Scientist: The target is AMP-binding enzyme C-terminal domain-containing protein.

Target sequence: MKVAGHRLGTYELESALVQHNTVAEAAVVGIPDEVKGEIPVAFVILRQGYQPNGELAKQLNDWVRERVGPIASLKNVYFVTQLPKTRSAKIMRRVVQAVAVGKPIGDVTTLEDEASVEEVKHAYTEFQKEVSR

Starting minibinder: SREKRETLRLLKRMLARLAKEKKRAEKAGDKDRAEKIHADMPWLASLFAMLRYDRISPEDVRRMVREYEAAQ

Predicted complex (target, then binder):
Amino acid sequence: MKVAGHRLGTYELESALVQHNTVAEAAVVGIPDEVKGEIPVAFVILRQGYQPNGELAKQLNDWVRERVGPIASLKNVYFVTQLPKTRSAKIMRRVVQAVAVGKPIGDVTTLEDEASVEEVKHAYTEFQKEVSR
Amino acid sequence: SREKRETLRLLKRMLARLAKEKKRAEKAGDKDRAEKIHADMPWLASLFAMLRYDRISPEDVRRMVREYEAAQ
């Protein structure tokens, strides 16, 4: 994806996130932004024993910026208990991105569990609903 | 359950209050306050989603909300 005219790989951001000792899994997707082109948003599954909080969300953002570089600030960090996956346990980032931008999720015949999509959707849409008011 | 519904309403009211406070901070030029609220709202919205889909107990959510408010 492109952020403020720079190419930024979602894989690099995800890789940095999973290096943090609190993170079990992460998906990073680009959201359209009028000024920057795209902005990165993260959906994070925490390891057992860790709970969501604002300090942790800030720590993860700082952690990513330190490892990837100053343009790598995450716009938002959401916490989820599951991510959309194929039956072979591969994260379906196409589905996460579609949910985050409000587009149809397309063909989901390979999706393991539809409930993972609903959790991601509600976390994102509840935030967007309140900030749009 | 009644407890679940009440806890979902608690989170919704909190998010609505935070959104209003964020707008007031932006209008007043208090960028630090606005940025803090912006950083807090996504993880609180995550709790709503987790609770709605029975991934977290209402009791745990209420504890986390109390801890958040006490830290303000």

Colleague: All structures and outcomes here are computed predictions, not experimental findings.

Scientist: The first step is Y53→V in binder helix 2. The tyrosine lies against target E118, E119 and H122, hydrogen-bonding to the histidine. What happens?

Colleague: The modelled interaction gets stronger, and this becomes the running best. Valine keeps the glutamate contacts but gives up H122, so a compact side chain may fit better here.

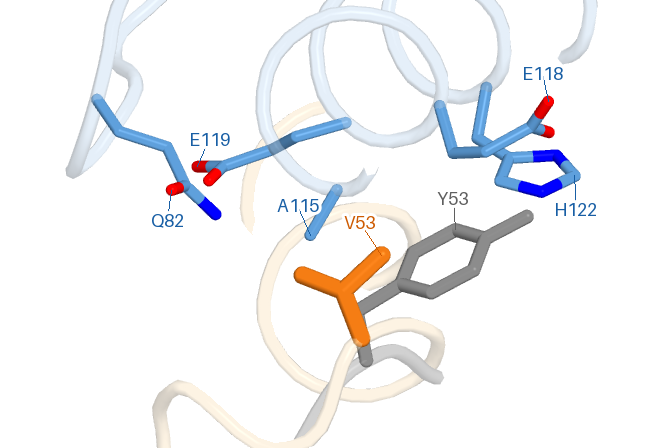
Y53→V near target E118, E119 and H122, with the old side chain gray, the new one orange and target residues blue. These views use one predicted model apiece and draw its polar contacts as dashes; some don't hold up in repeat predictions, and the text doesn't count them.

Scientist: What about D40→K in the same helix? The aspartate only grazes target G54.

Colleague: It is predicted to bind far worse. Lysine finds no lasting partner, and binder M41 and M64 lose contact with target V131 and P52. Charge reversal may unsettle the helix, though the contacts leave the cause unclear.

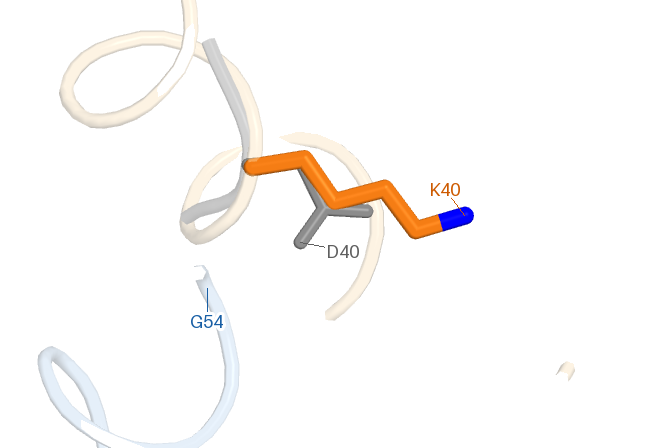
D40→K beside target G54.

Scientist: Binder R63, in helix 3, hydrogen-bonds to target Q51. How does R63→P fare?

Colleague: The predicted effect is neutral, so arginine stays. Proline makes no steady target contact, suggesting that the bond contributes little.

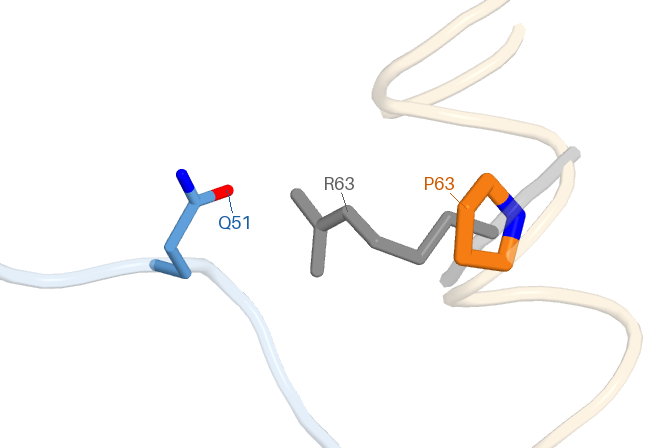
R63→P beside target Q51.

Scientist: And K23→W in helix 1, where lysine hydrogen-bonds to the backbone of target R133?

Colleague: Predicted binding is about the same, and the running best stands. Tryptophan doesn't settle against the target, so this bond at the chain's end also looks dispensable.

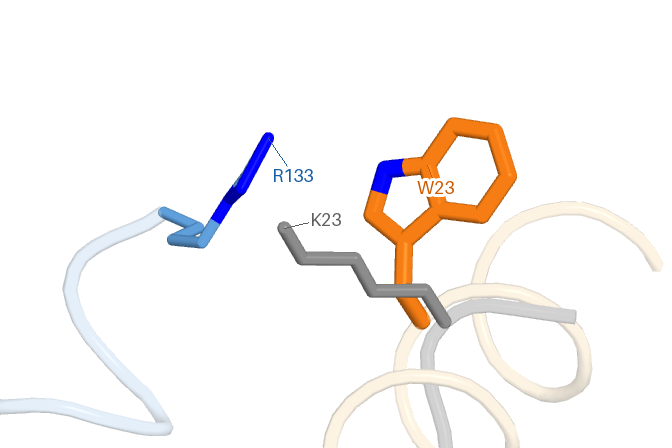
K23→W near target R133.

Scientist: M41→L changes a helix 2 methionine that rests on target F127 and V131.

Colleague: That is predicted to destabilize the complex. Leucine keeps F127 but misses V131, and binder H38 comes away from F127. Methionine's longer, flexible chain probably spans this hydrophobic patch better.

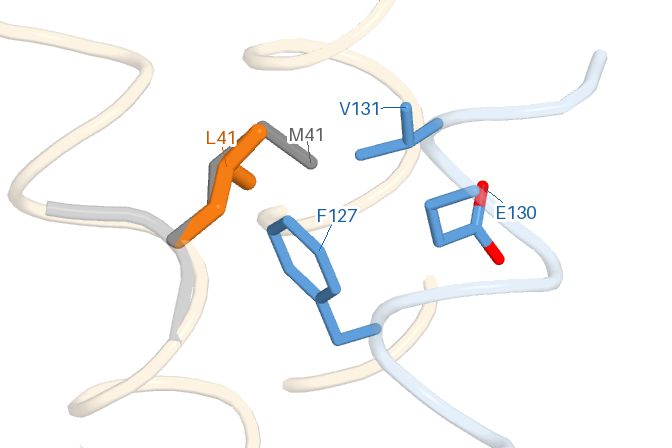
M41→L with target F127, E130 and V131.

Scientist: In helix 1, A16 just brushes target E130. What does A16→D do?

Colleague: The predicted effect is strongly negative. Aspartate forms a salt bridge with target R133 but sits close to E130. Repulsion between the acids may outweigh that bridge and the contacts gained nearby.

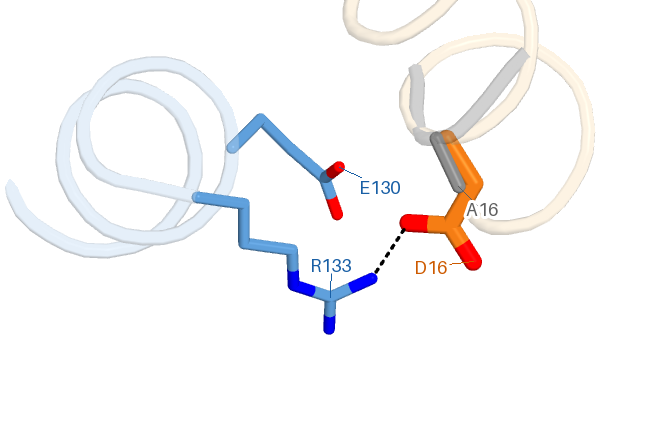
A16→D near target E130 and R133.

Scientist: K12, also in helix 1, lies near the like charge of target K129. What about K12→R?

Colleague: The modelled interaction is essentially unchanged, so lysine remains. Arginine gains a salt bridge with target E126 but is still close to K129. An exposed bridge may be worth little when competing with water.

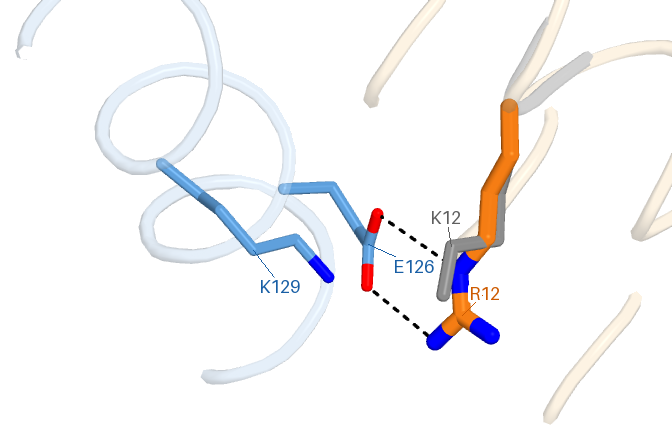
K12→R with target E126 and K129.

Scientist: M64→R replaces a helix 3 methionine nestled against target Q51 and P52.

Colleague: It is predicted to bind worse. Arginine hydrogen-bonds to Q51 but loses the packing on both residues, and other contacts shift along helix 2. A polar bond seems a poor substitute for that nonpolar contact.

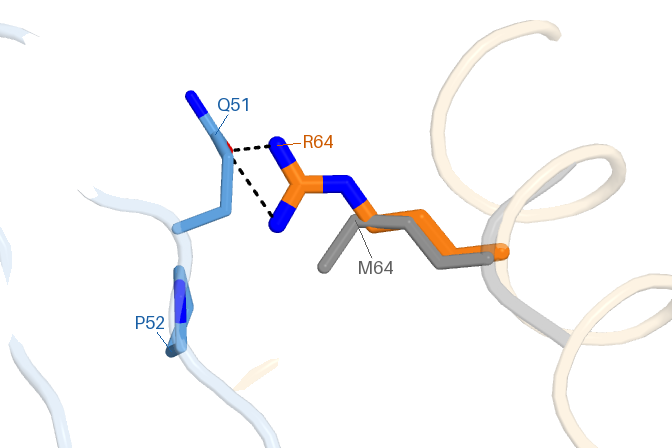
M64→R with target Q51 and P52.

Scientist: How about A49→E? This helix 2 alanine tucks against target E119, H122 and A123.

Colleague: The modelled interaction gets much weaker, and no reliable binding arrangement emerges. Glutamate probably crowds a tight spot while bringing negative charge toward E119.

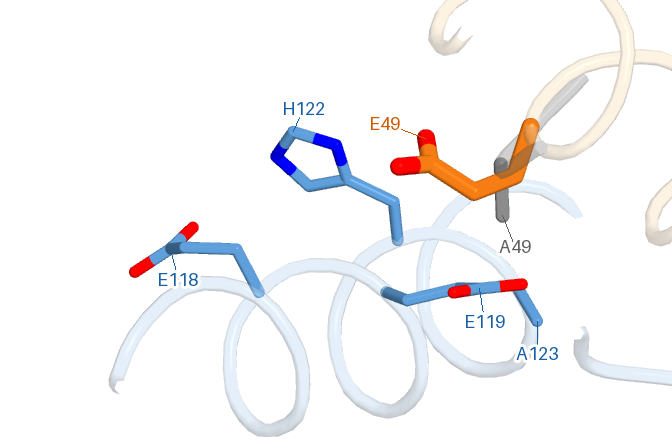
A49→E with target E118, E119, H122 and A123.

Scientist: R55, in a binder loop, leans on target T81 and hydrogen-bonds to it. What comes of R55→Y?

Colleague: It is predicted to destabilize the complex severely, leaving the binder's placement uncertain. A rigid ring may be unable to reproduce arginine's reach and bonding.

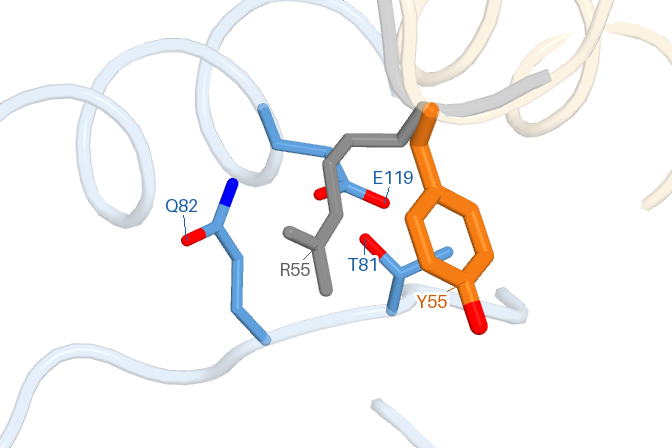
R55→Y laid onto the earlier design's pose, with target T81, Q82 and E119.

Scientist: S46 in helix 2 touches target F79 and hydrogen-bonds to its backbone. What about S46→A?

Colleague: The predicted effect is very negative, with no dependable pose. Since alanine lacks only the hydroxyl, that bond to the target strand is likely an anchor.

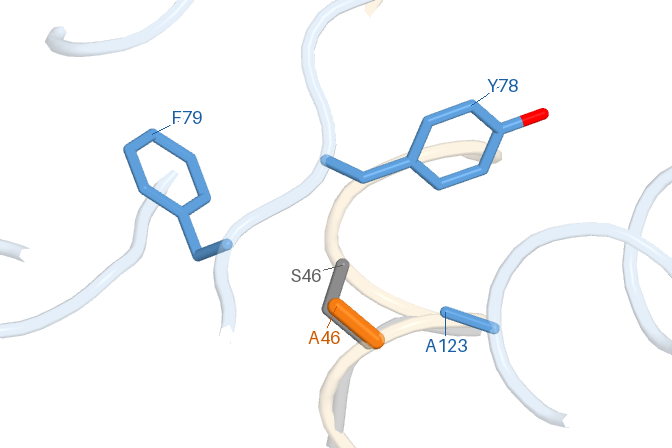
S46→A laid onto the earlier design's pose, with target Y78, F79 and A123.

Scientist: M64→E returns to the methionine against target Q51 and P52.

Colleague: This variant is predicted to bind far worse. Glutamate hardly reaches Q51, and binder R63 loses its bond there. As with arginine, a charged group seems unable to replace methionine's packing.

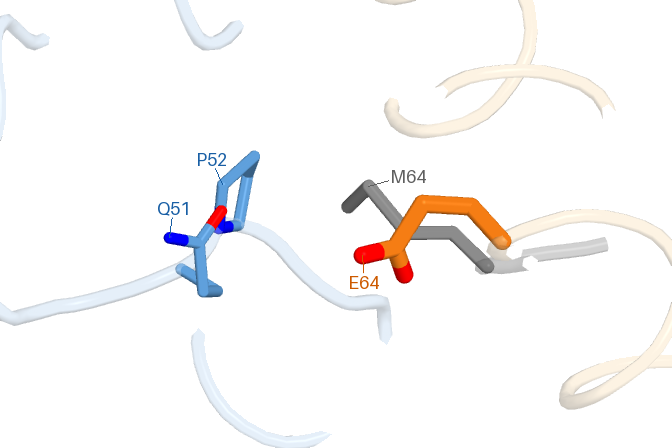
M64→E with target Q51 and P52.

Scientist: What does A45→S do in helix 2, where alanine sits against target F127?

Colleague: It is predicted to stabilize the complex and joins V53 in the running best. Serine keeps that packing and hydrogen-bonds to the backbone of target A123 and F127. This probably outweighs the contacts lost by binder H38 and R63.

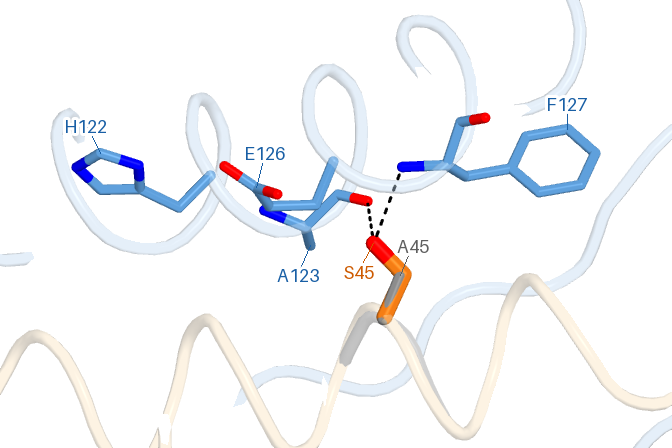
A45→S with target H122, A123, E126 and F127.

Scientist: P42, in the same helix, fits against target N76, Y78 and F127. How does P42→K fare?

Colleague: The modelled interaction weakens sharply, and the binder can't be placed with confidence. A long, charged side chain may simply not fit among those residues.

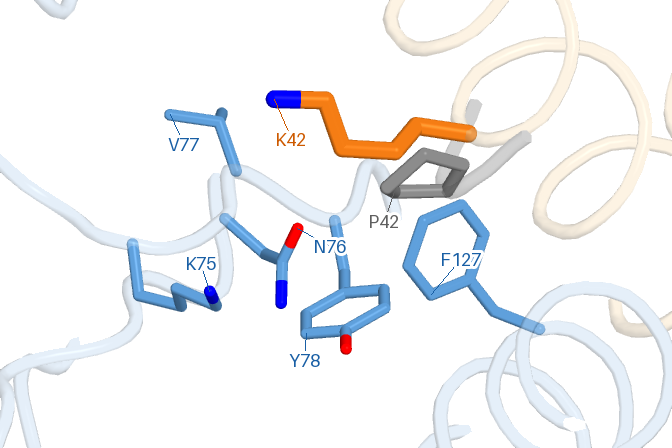
P42→K with target K75, N76, V77, Y78 and F127.

Scientist: And M50→I? This helix 2 methionine stretches across target F79, V80 and T81.

Colleague: The predicted effect is heavily negative. Of those, isoleucine reaches only T81, and binder R55 loses its hydrogen bond there. Despite gains elsewhere, the shorter, branched chain apparently covers the strand poorly.

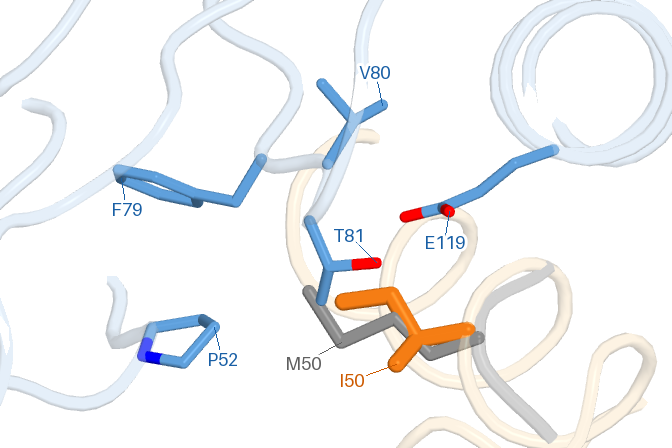
M50→I with target P52, F79, V80, T81 and E119.

Scientist: P42→S revisits the proline against target N76, Y78 and F127.

Colleague: The predicted effect is positive, and the running best takes it on. Serine leaves F127 but stays on Y78 and hydrogen-bonds to N76. Binder H38 regains target F127, while binder W43 trades some packing for a bond to target P52's backbone. Given lysine's result, the site seems to welcome polarity in a small side chain.

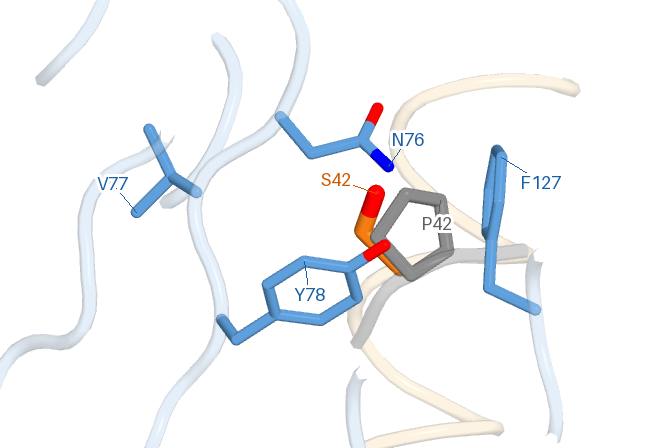
P42→S with target N76, V77, Y78 and F127.

Scientist: What about S46→D, at the serine bonded to the backbone of target F79?

Colleague: It is predicted to bind much worse. The binder adopts a different pose, where aspartate touches target I91, hydrogen-bonds to its backbone and forms a salt bridge with target R93. Like alanine, it lacks the hydroxyl that appears to secure the original pose.

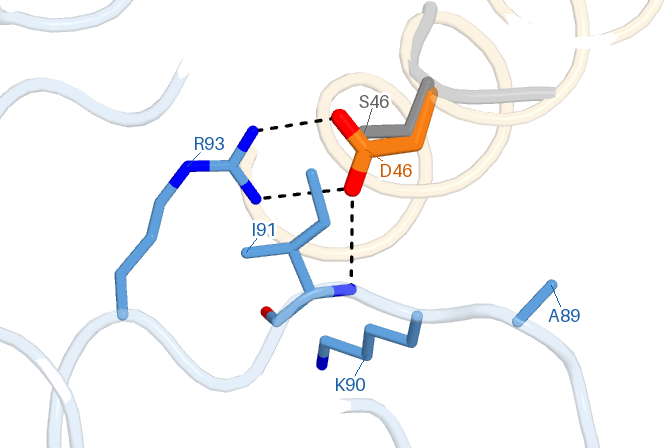
S46→D with the old binder laid onto the new pose, near target A89, K90, I91 and R93.

Scientist: Which design comes out best overall?

Colleague: The one carrying P42→S/A45→S/Y53→V. It is predicted to bind far better than the starting design, with a confidently modelled interface.

Its sequence: SREKRETLRLLKRMLARLAKEKKRAEKAGDKDRAEKIHADMSWLSSLFAMLRVDRISPEDVRRMVREYEAAQ

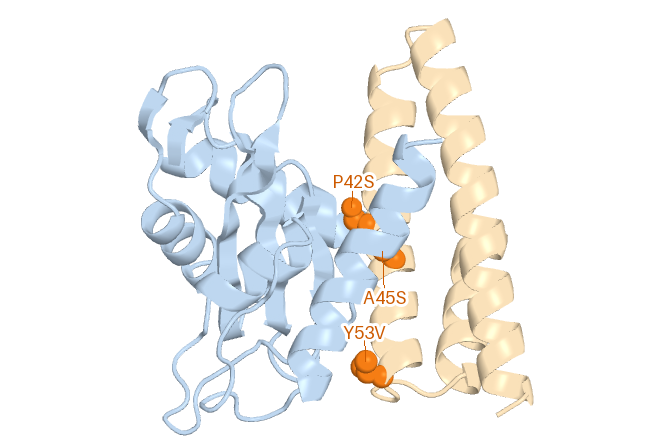
The whole final complex, with the target pale blue, the binder pale orange and side chains that differ from the start as orange spheres.

Scientist: So what does this target want from a binder?

Colleague: The predictions favor binder helix 2 lying between the target's strand at N76 to T81 and its helix at E118 to V131. They favor serines at binder positions 42, 45 and 46, bonding respectively to target N76, the backbone of A123 and F127, and the backbone of F79. Facing the target helix, alanine suits binder position 49 and valine suits 53.

Methionine is preferred over branched replacements at binder 41, against target F127, and at binder 50, along the strand. Binder R55 is worth keeping against target T81. Binder H38, W43, F48 and R52 also line the interface, though no step tests them.

The predictions disfavor long, charged side chains at binder 42 and 49, losing the hydroxyl at 46, an acid at 16, lysine at 40 and either charge at 64. Peripheral polar contacts from binder 12, 23 and 63 appear to matter much less than close fit and hydrogen bonding along helix 2.